# Mutational analysis of a minibinder against a B30.2/SPRY domain

The target is the B30.2/SPRY domain of RING finger and SPRY domain-containing protein 1 from Macaca fascicularis.

Target sequence: LFLKEGRQLTYEKVNLSSIRAMLNSNDVSEYLKISPHGLEARCDASSFESVRCTFCVDAGVWYYEVTVVTSGVMQIGWATRDSKFLNHEGYGIGDDEYSCAYDGCRQLIWYNARSKPHIHPCWKEGDTVGFLLDLNEKQMIFFLNGNQLPPEKQVFSSTISGFFAAASFMSYQQCEFNFGAKPF

Starting binder sequence: QRPIWPLNDLVEEINFTDADGRKVRVRVYQDGDRVLLILQKGDRIYSTEAPASQADRVILDRVEAILAQ

Computed backbone of the complex, before any changes:
Amino acid sequence: LFLKEGRQLTYEKVNLSSIRAMLNSNDVSEYLKISPHGLEARCDASSFESVRCTFCVDAGVWYYEVTVVTSGVMQIGWATRDSKFLNHEGYGIGDDEYSCAYDGCRQLIWYNARSKPHIHPCWKEGDTVGFLLDLNEKQMIFFLNGNQLPPEKQVFSSTISGFFAAASFMSYQQCEFNFGAKPF
Amino acid sequence: QRPIWPLNDLVEEINFTDADGRKVRVRVYQDGDRVLLILQKGDRIYSTEAPASQADRVILDRVEAILAQ
């Protein structure tokens, strides 16, 4: 209970310091496999499987990284809660107006089911992909091994809520997330 | 210039309610001796940074200012 002169506030406080950002096994499409530590995902199904991270951010500037384990098609980036996982329809992160994704296999940036090419080379196993969300300037920035692309802004025209880190996986694709437990 | 925060820096969430039932949610992110405070009332979102040693005072001051609007 926080008290100040002439005012009474009640509160509920939750200590989150023992809870780490991880892939959310309760916010995942049906066939995506998530590792026990919640930082690695793999699709073994024929559908395009998706997941969001456990933490939602709605102000500030945020960053996470992914290590490419397999170099095939994945769409990795940021999505609001309104983005839908339409895994049997081939729709993933970047395929609606509530999400934006980097595709390092096909060299594309995805927004609203439309793509544009980017200048990074195709990603390969062991590459580090960076994902910056700037909620102050309303922009997303993608990095491959430290080399950034021009910012992406279109997703902010449609969003009214916070963003989660999010990803979609074609069959047999796998990557590992670093939400800050390891230094960048 | 604004610091960049890893998602794992979230250490605490505090949900305040005043006598009229109005609510403010505070999320606390900590990097060493500094905190980022993200406060929300309804659709309004506010942020501030503070030394970690002053976090409780800054939280209370900002929540009361937001509720006074």

All structures and effects on binding are computational predictions, not measurements.

1. The starting binder is the initial template for mutation. In p.Leu10Ile/p.Tyr29Glu, the original loop leucine rests against target Leu16 and Phe55, and the strand tyrosine against target Trp62. The pair seems to diminish predicted affinity. No reliable pose emerges, but altered branching and a charge beside Trp62 could each disturb hydrophobic packing.

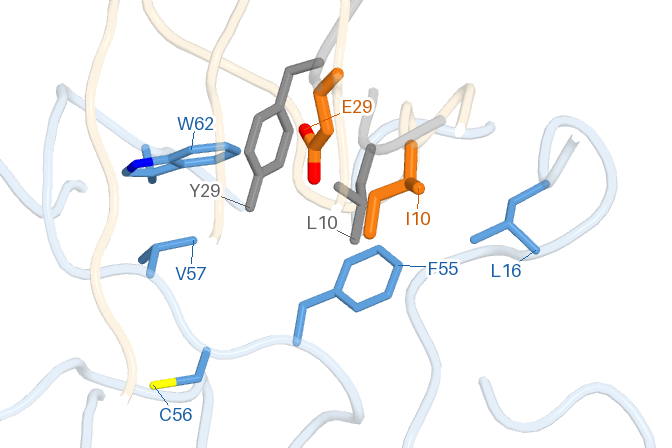
Binder p.Leu10Ile/p.Tyr29Glu, with old side chains in gray, new ones in orange, and target Leu16, Phe55 and Trp62 in blue. Dashes in these pictures mark polar contacts in a single prediction; the description keeps to bonds found in a majority of the models.

2. Variant p.Pro3Glu/p.Arg25Leu replaces a loop proline that grazes target Val61 and a strand arginine salt-bridged to target Asp58. It may make the binder less potent than the template in modelled binding. Its placement is uncertain, although leucine's inability to pair with Asp58 is a possible cause.

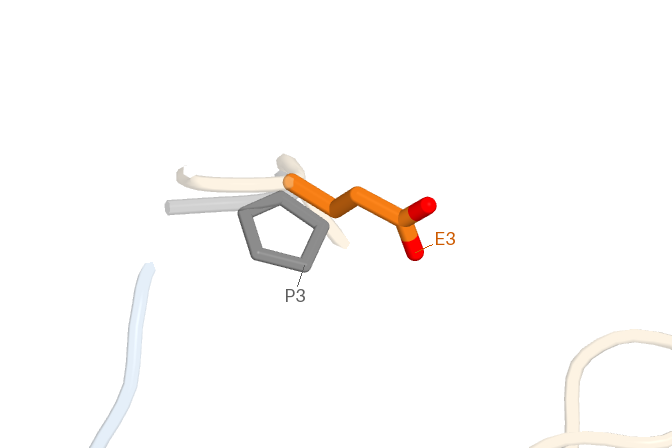
Binder p.Pro3Glu, with no target residue near enough to draw.

3. In the binder's strands, Thr17 hydrogen-bonds through its backbone to target Thr10, and Ile38 contacts target Ala59. Consider p.Thr17Leu/p.Ile38Phe, which tends to worsen predicted binding. The new contacts cannot be assigned. Phenylalanine may crowd Ala59, or leucine may support the strand less well than β-branched threonine.

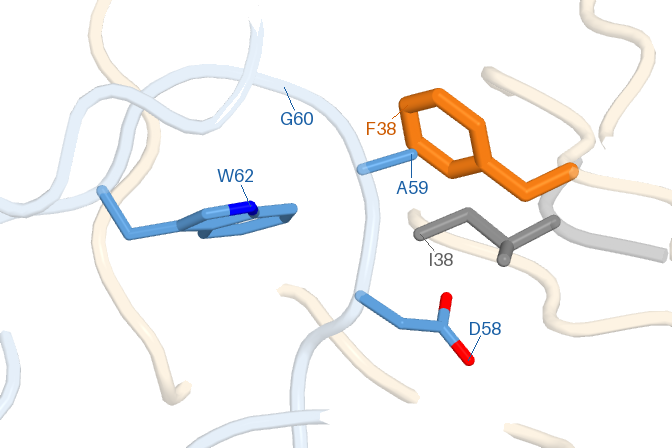
Binder p.Ile38Phe with target Asp58, Ala59 and Trp62.

4. Variant p.Phe16Pro/p.Tyr29Gln removes two strand aromatics, the first lying against target Phe2, Leu9 and Tyr11, the second against target Trp62. Our calculations indicate that it disfavors complex formation. They give no dependable pose, but both rings are lost, and proline, lacking an amide hydrogen, probably distorts the strand that pairs with the target.

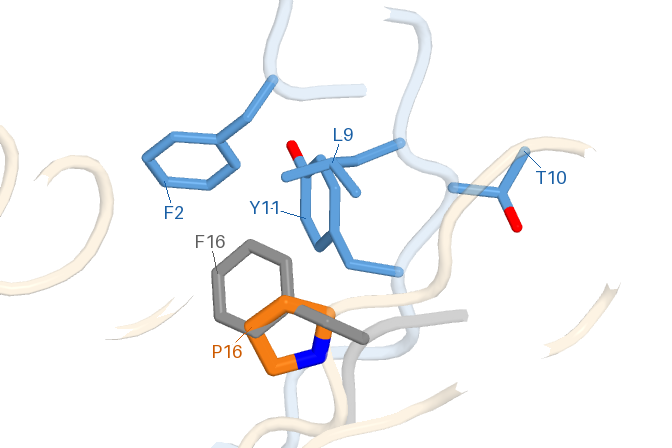
Binder p.Phe16Pro, overlaid on the template's pose, with target Phe2, Leu9 and Tyr11.

5. In p.Ile4Leu/p.Glu13Ile, the original loop isoleucine contacts target Val61, Tyr63 and Leu132, while the strand glutamate pairs backbones with target Val14. The mutations seem to lower computed affinity. The complex is not modelled with confidence, so poorer loop fit and loss of a surface charge are only candidate explanations.

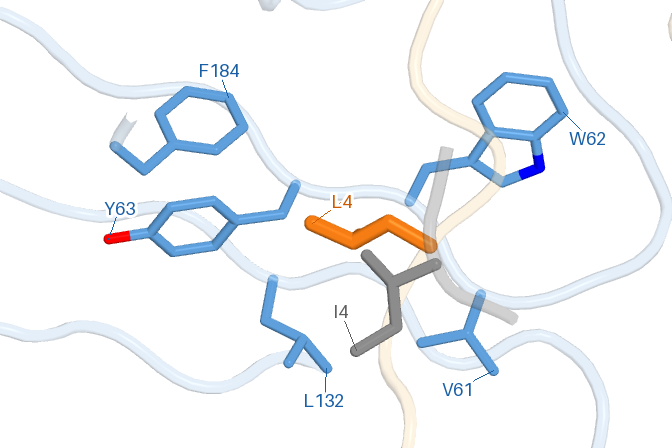
Binder p.Ile4Leu with target Val61, Tyr63 and Leu132.

6. Variant p.Arg25Glu/p.Ala65Glu changes the arginine paired with target Asp58 and a helix alanine with no stable target contact. It may render predicted binding weaker than the template's. No trustworthy pose results. Repulsion from Asp58 is plausible, and both replacements of binder Arg25 remove its positive charge, though neither is tested alone.

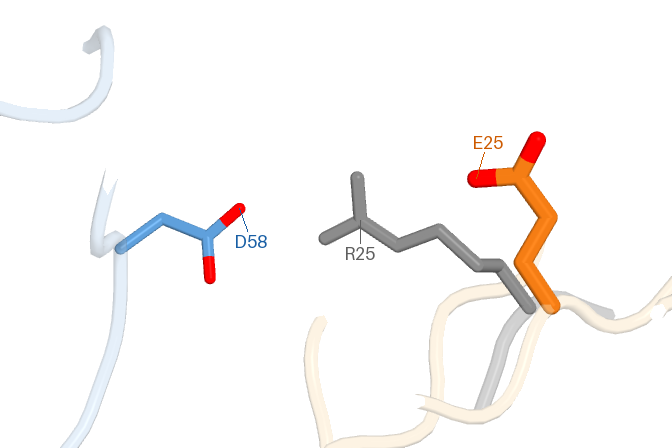
Binder p.Arg25Glu with target Asp58.

7. The template is still the starting binder, whose loop Pro6 lies against target Phe184 and whose strand Lys41 makes no lasting target contact. Consider p.Pro6Ser/p.Lys41Ala, which is predicted to improve binding greatly and becomes the template. Serine retains the Phe184 contact, alanine stays off the interface, and some packing elsewhere lapses, including that of binder Ile4 against target Leu132. The contacts do not explain the gain. Removing proline may relax the loop, but either mutation could be responsible.

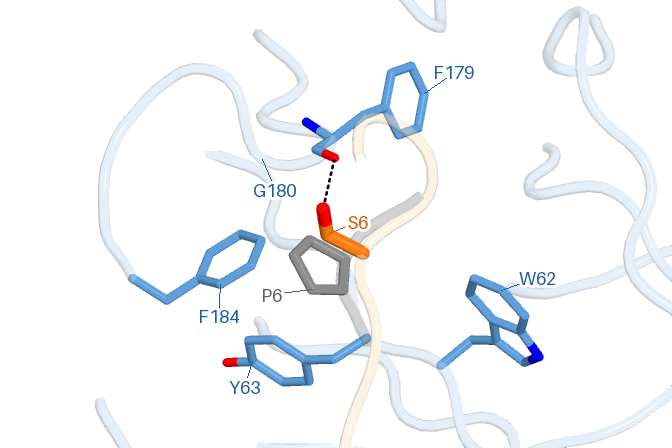
Binder p.Pro6Ser with target Tyr63, Phe179 and Phe184.

8. Variant p.Glu12Asp/p.Ala68Val alters a strand glutamate that now only brushes target Lys13, Val14 and Leu16, and a helix alanine that grazes target Glu5. Our calculations indicate a roughly neutral effect on complex formation, and the template is kept. Aspartate forms a salt bridge with target Lys13 and a hydrogen bond with target Asn15, while valine skims target Arg7. Desolvation, or the lost contact between binder Leu7 and target Val57, may offset the new bonds.

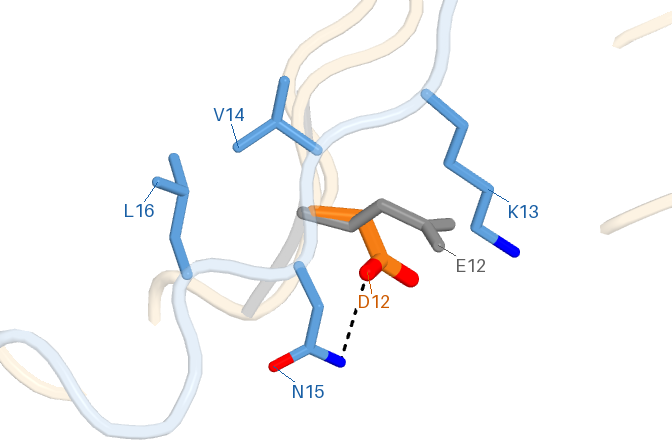
Binder p.Glu12Asp with target Lys13 and Asn15.

9. Variant p.Tyr29Phe/p.Ile38Val trims the side chains facing target Trp62 and Ala59, respectively. It seems to diminish modelled affinity and is set aside. Both contacts persist, leaving the cause unclear; the missing hydroxyl or methyl group may loosen the fit.

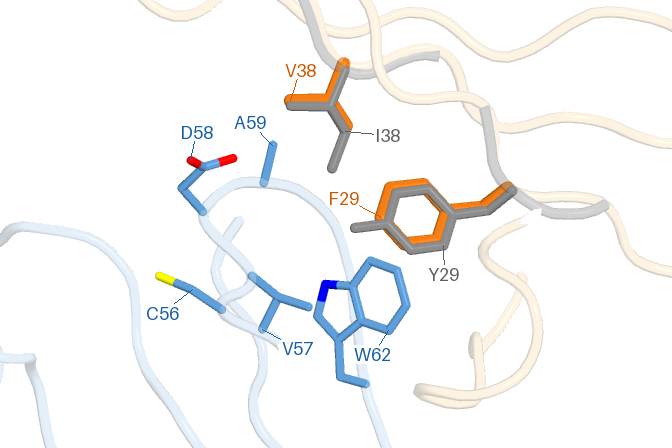
Binder p.Tyr29Phe/p.Ile38Val with target Ala59 and Trp62.

10. In p.Pro3Glu/p.Asp31Arg, the original proline lightly touches target Val61, and the strand aspartate has no consistent target partner. The pair may render the binder more potent in predicted binding, and it is carried into the template. Neither site gains contacts, but binder Leu7 now reaches target Ala21 and Phe55, and the backbone of binder Leu67 hydrogen-bonds to target Arg7. The effect may therefore be indirect. Since p.Pro3Glu also occurs in the weaker variant 2, its partner mutation or the background probably matters.

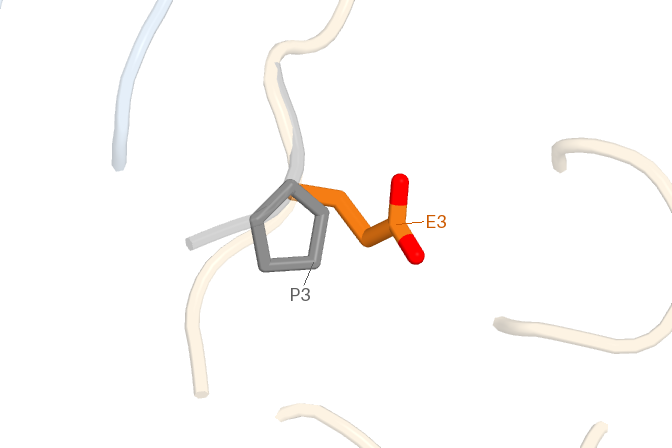
Binder p.Pro3Glu, with no target residue within drawing range.

11. Binder Trp5 lies against target Trp62 and pairs backbones with target Val61 and Tyr63, as binder Glu13 does with target Val14. Consider p.Trp5Phe/p.Glu13Ile, which tends to worsen computed binding and is not retained. Those contacts survive, and new ones include isoleucine against target Leu16. However, binder Leu7 loses its packing with target Ala21, Phe55 and Trp62, which may outweigh the additions.

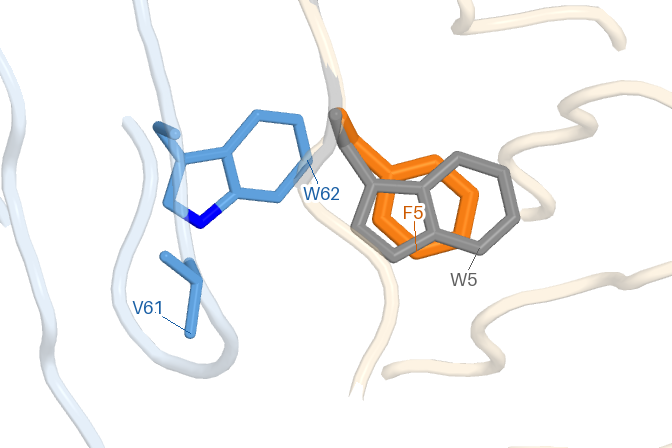
Binder p.Trp5Phe with target Val61 and Trp62.

12. Variant p.Arg2Pro/p.Ser6Ile changes two loop residues. The arginine contacts target Val61 and salt-bridges target Asp134; the serine touches target Phe184 and, in this template, hydrogen-bonds to the backbone of target Phe179. Our calculations indicate little effect on complex formation, so the template stands. Both polar links vanish, but isoleucine meets target Tyr63 as well as Phe184, and binder Asn8 gains a hydrogen bond to the Phe179 backbone, possibly compensating.

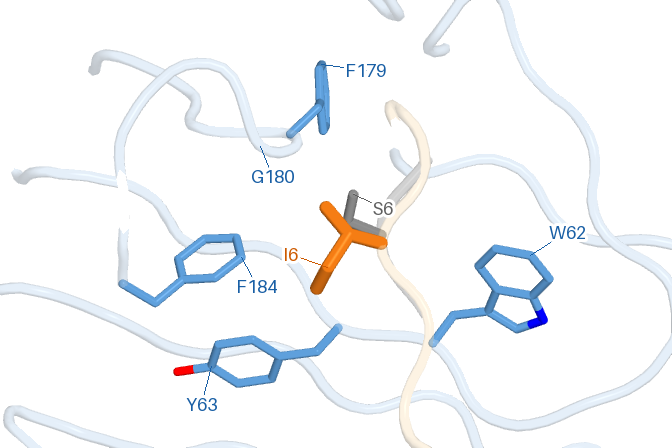
Binder p.Ser6Ile with target Tyr63, Phe179 and Phe184.

13. Variant p.Trp5Phe/p.Ser6Thr replaces the tryptophan beside target Trp62 and the serine beside target Phe179 and Phe184. It seems to leave predicted affinity intact, and the template is unchanged. Both new residues preserve the old interactions and threonine adds target Gly180, although binder Leu7 loses target Ala21. A smaller aromatic ring thus appears tolerable here. This casts suspicion on p.Glu13Ile, shared by variants 5 and 11, without isolating it.

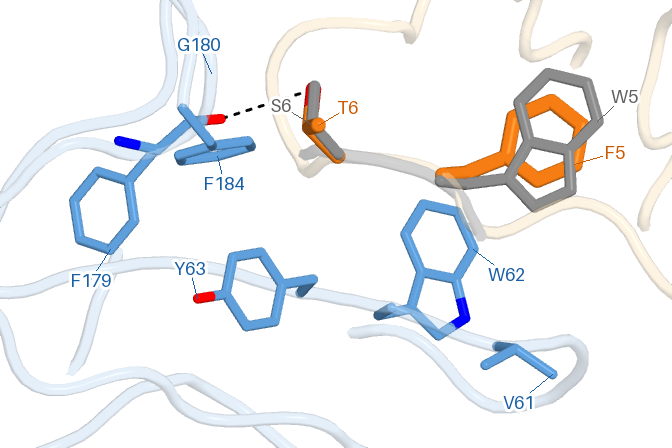
Binder p.Trp5Phe/p.Ser6Thr with target Trp62, Phe179, Gly180 and Phe184.

14. Variant p.Arg2Ala/p.Leu10Glu removes the arginine bridging to target Asp134 and the leucine seated against target Leu16 and Phe55. It may leave the binder less potent in modelled binding and is dropped. The bridge is lost, glutamate keeps only Leu16, and binder Leu7 and Leu67 lose target Ala21 and Arg7, respectively. Because variant 12 tolerates losing that bridge, a carboxylate on a hydrophobic patch is the likelier, though unproven, cause.

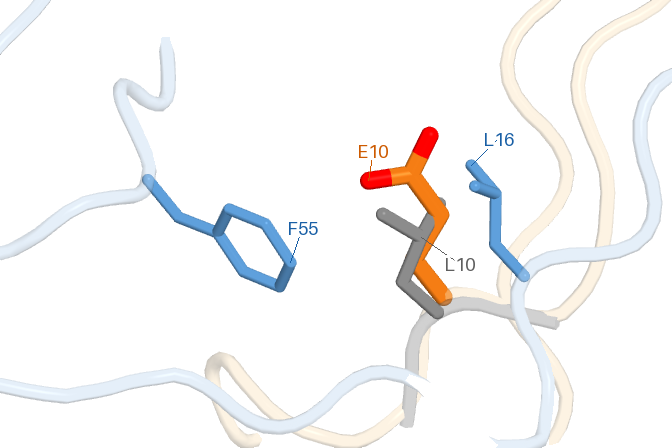
Binder p.Leu10Glu with target Leu16 and Phe55.

15. Binder Glu12 sits at the edge of target Lys13, Val14 and Leu16, and binder Ala19, in a loop, pairs backbones with target Gln8. Consider p.Glu12Lys/p.Ala19Ser, which is expected to worsen binding sharply. Serine keeps the backbone bond, lysine only grazes Leu16, and binder Asn8 loses its packing with target Arg20 and its hydrogen bond to target Ala21. Repulsion from Lys13 may shift the binder, consistent with the tolerance of aspartate in variant 8, but the two mutations are not separated.

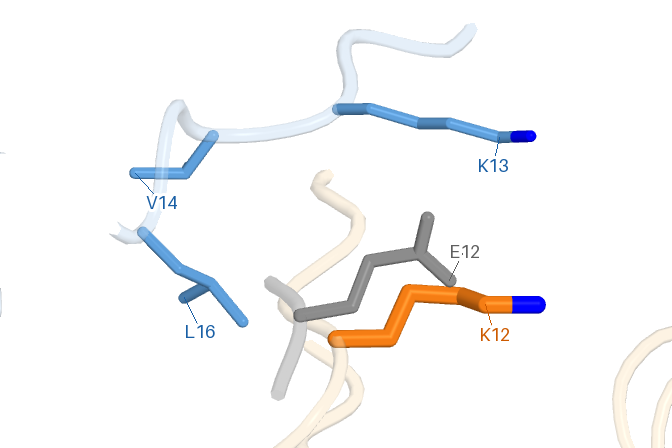
Binder p.Glu12Lys with target Lys13, Val14 and Leu16.

The best design is variant 10, which carries p.Pro3Glu/p.Pro6Ser/p.Asp31Arg/p.Lys41Ala. Its interface is confidently modelled, and it is predicted to bind far better than the starting binder.

Final binder sequence: QREIWSLNDLVEEINFTDADGRKVRVRVYQRGDRVLLILQAGDRIYSTEAPASQADRVILDRVEAILAQ

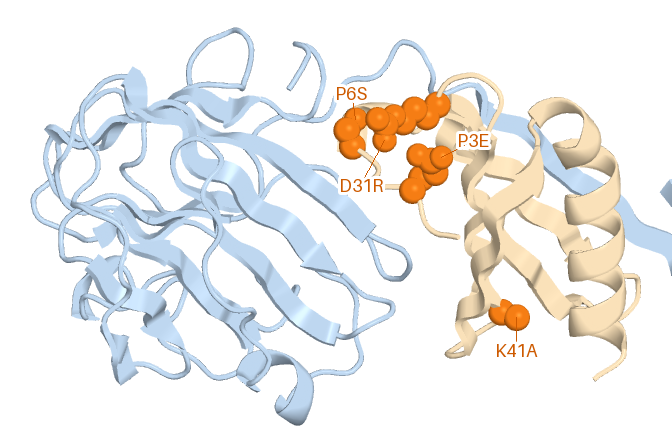
The final complex, with the target in pale blue, the binder in pale orange and the mutated side chains as orange spheres.

The predictions favor a binder whose residues 11 to 19 pair backbones with the target stretch from Gln8 to Ser17, with hydrophobic Ile14 and Phe16 covering target Tyr11. In the preceding binder loop, they favor an aromatic residue at position 5 against target Trp62, Leu7 among target Phe55, Trp62 and Phe179, Asn8 hydrogen-bonded to target Ala21, and Leu10 against target Leu16 and Phe55. Binder position 6 accepts serine, threonine or isoleucine beside target Phe184. On the binder's sheet, Tyr29 and Leu36 cover target Trp62, and Ile38 meets target Ala59.

Both predicted gains combine removal of a loop proline with a mutation outside the interface, so their individual contributions remain unknown. With the same caution about paired mutations, the predictions favor keeping binder Glu13, Arg25, Tyr29, Ile38 and an acidic residue at position 12. They argue against charge at binder position 10, proline in the pairing strand and, most strongly, a positive side chain near target Lys13.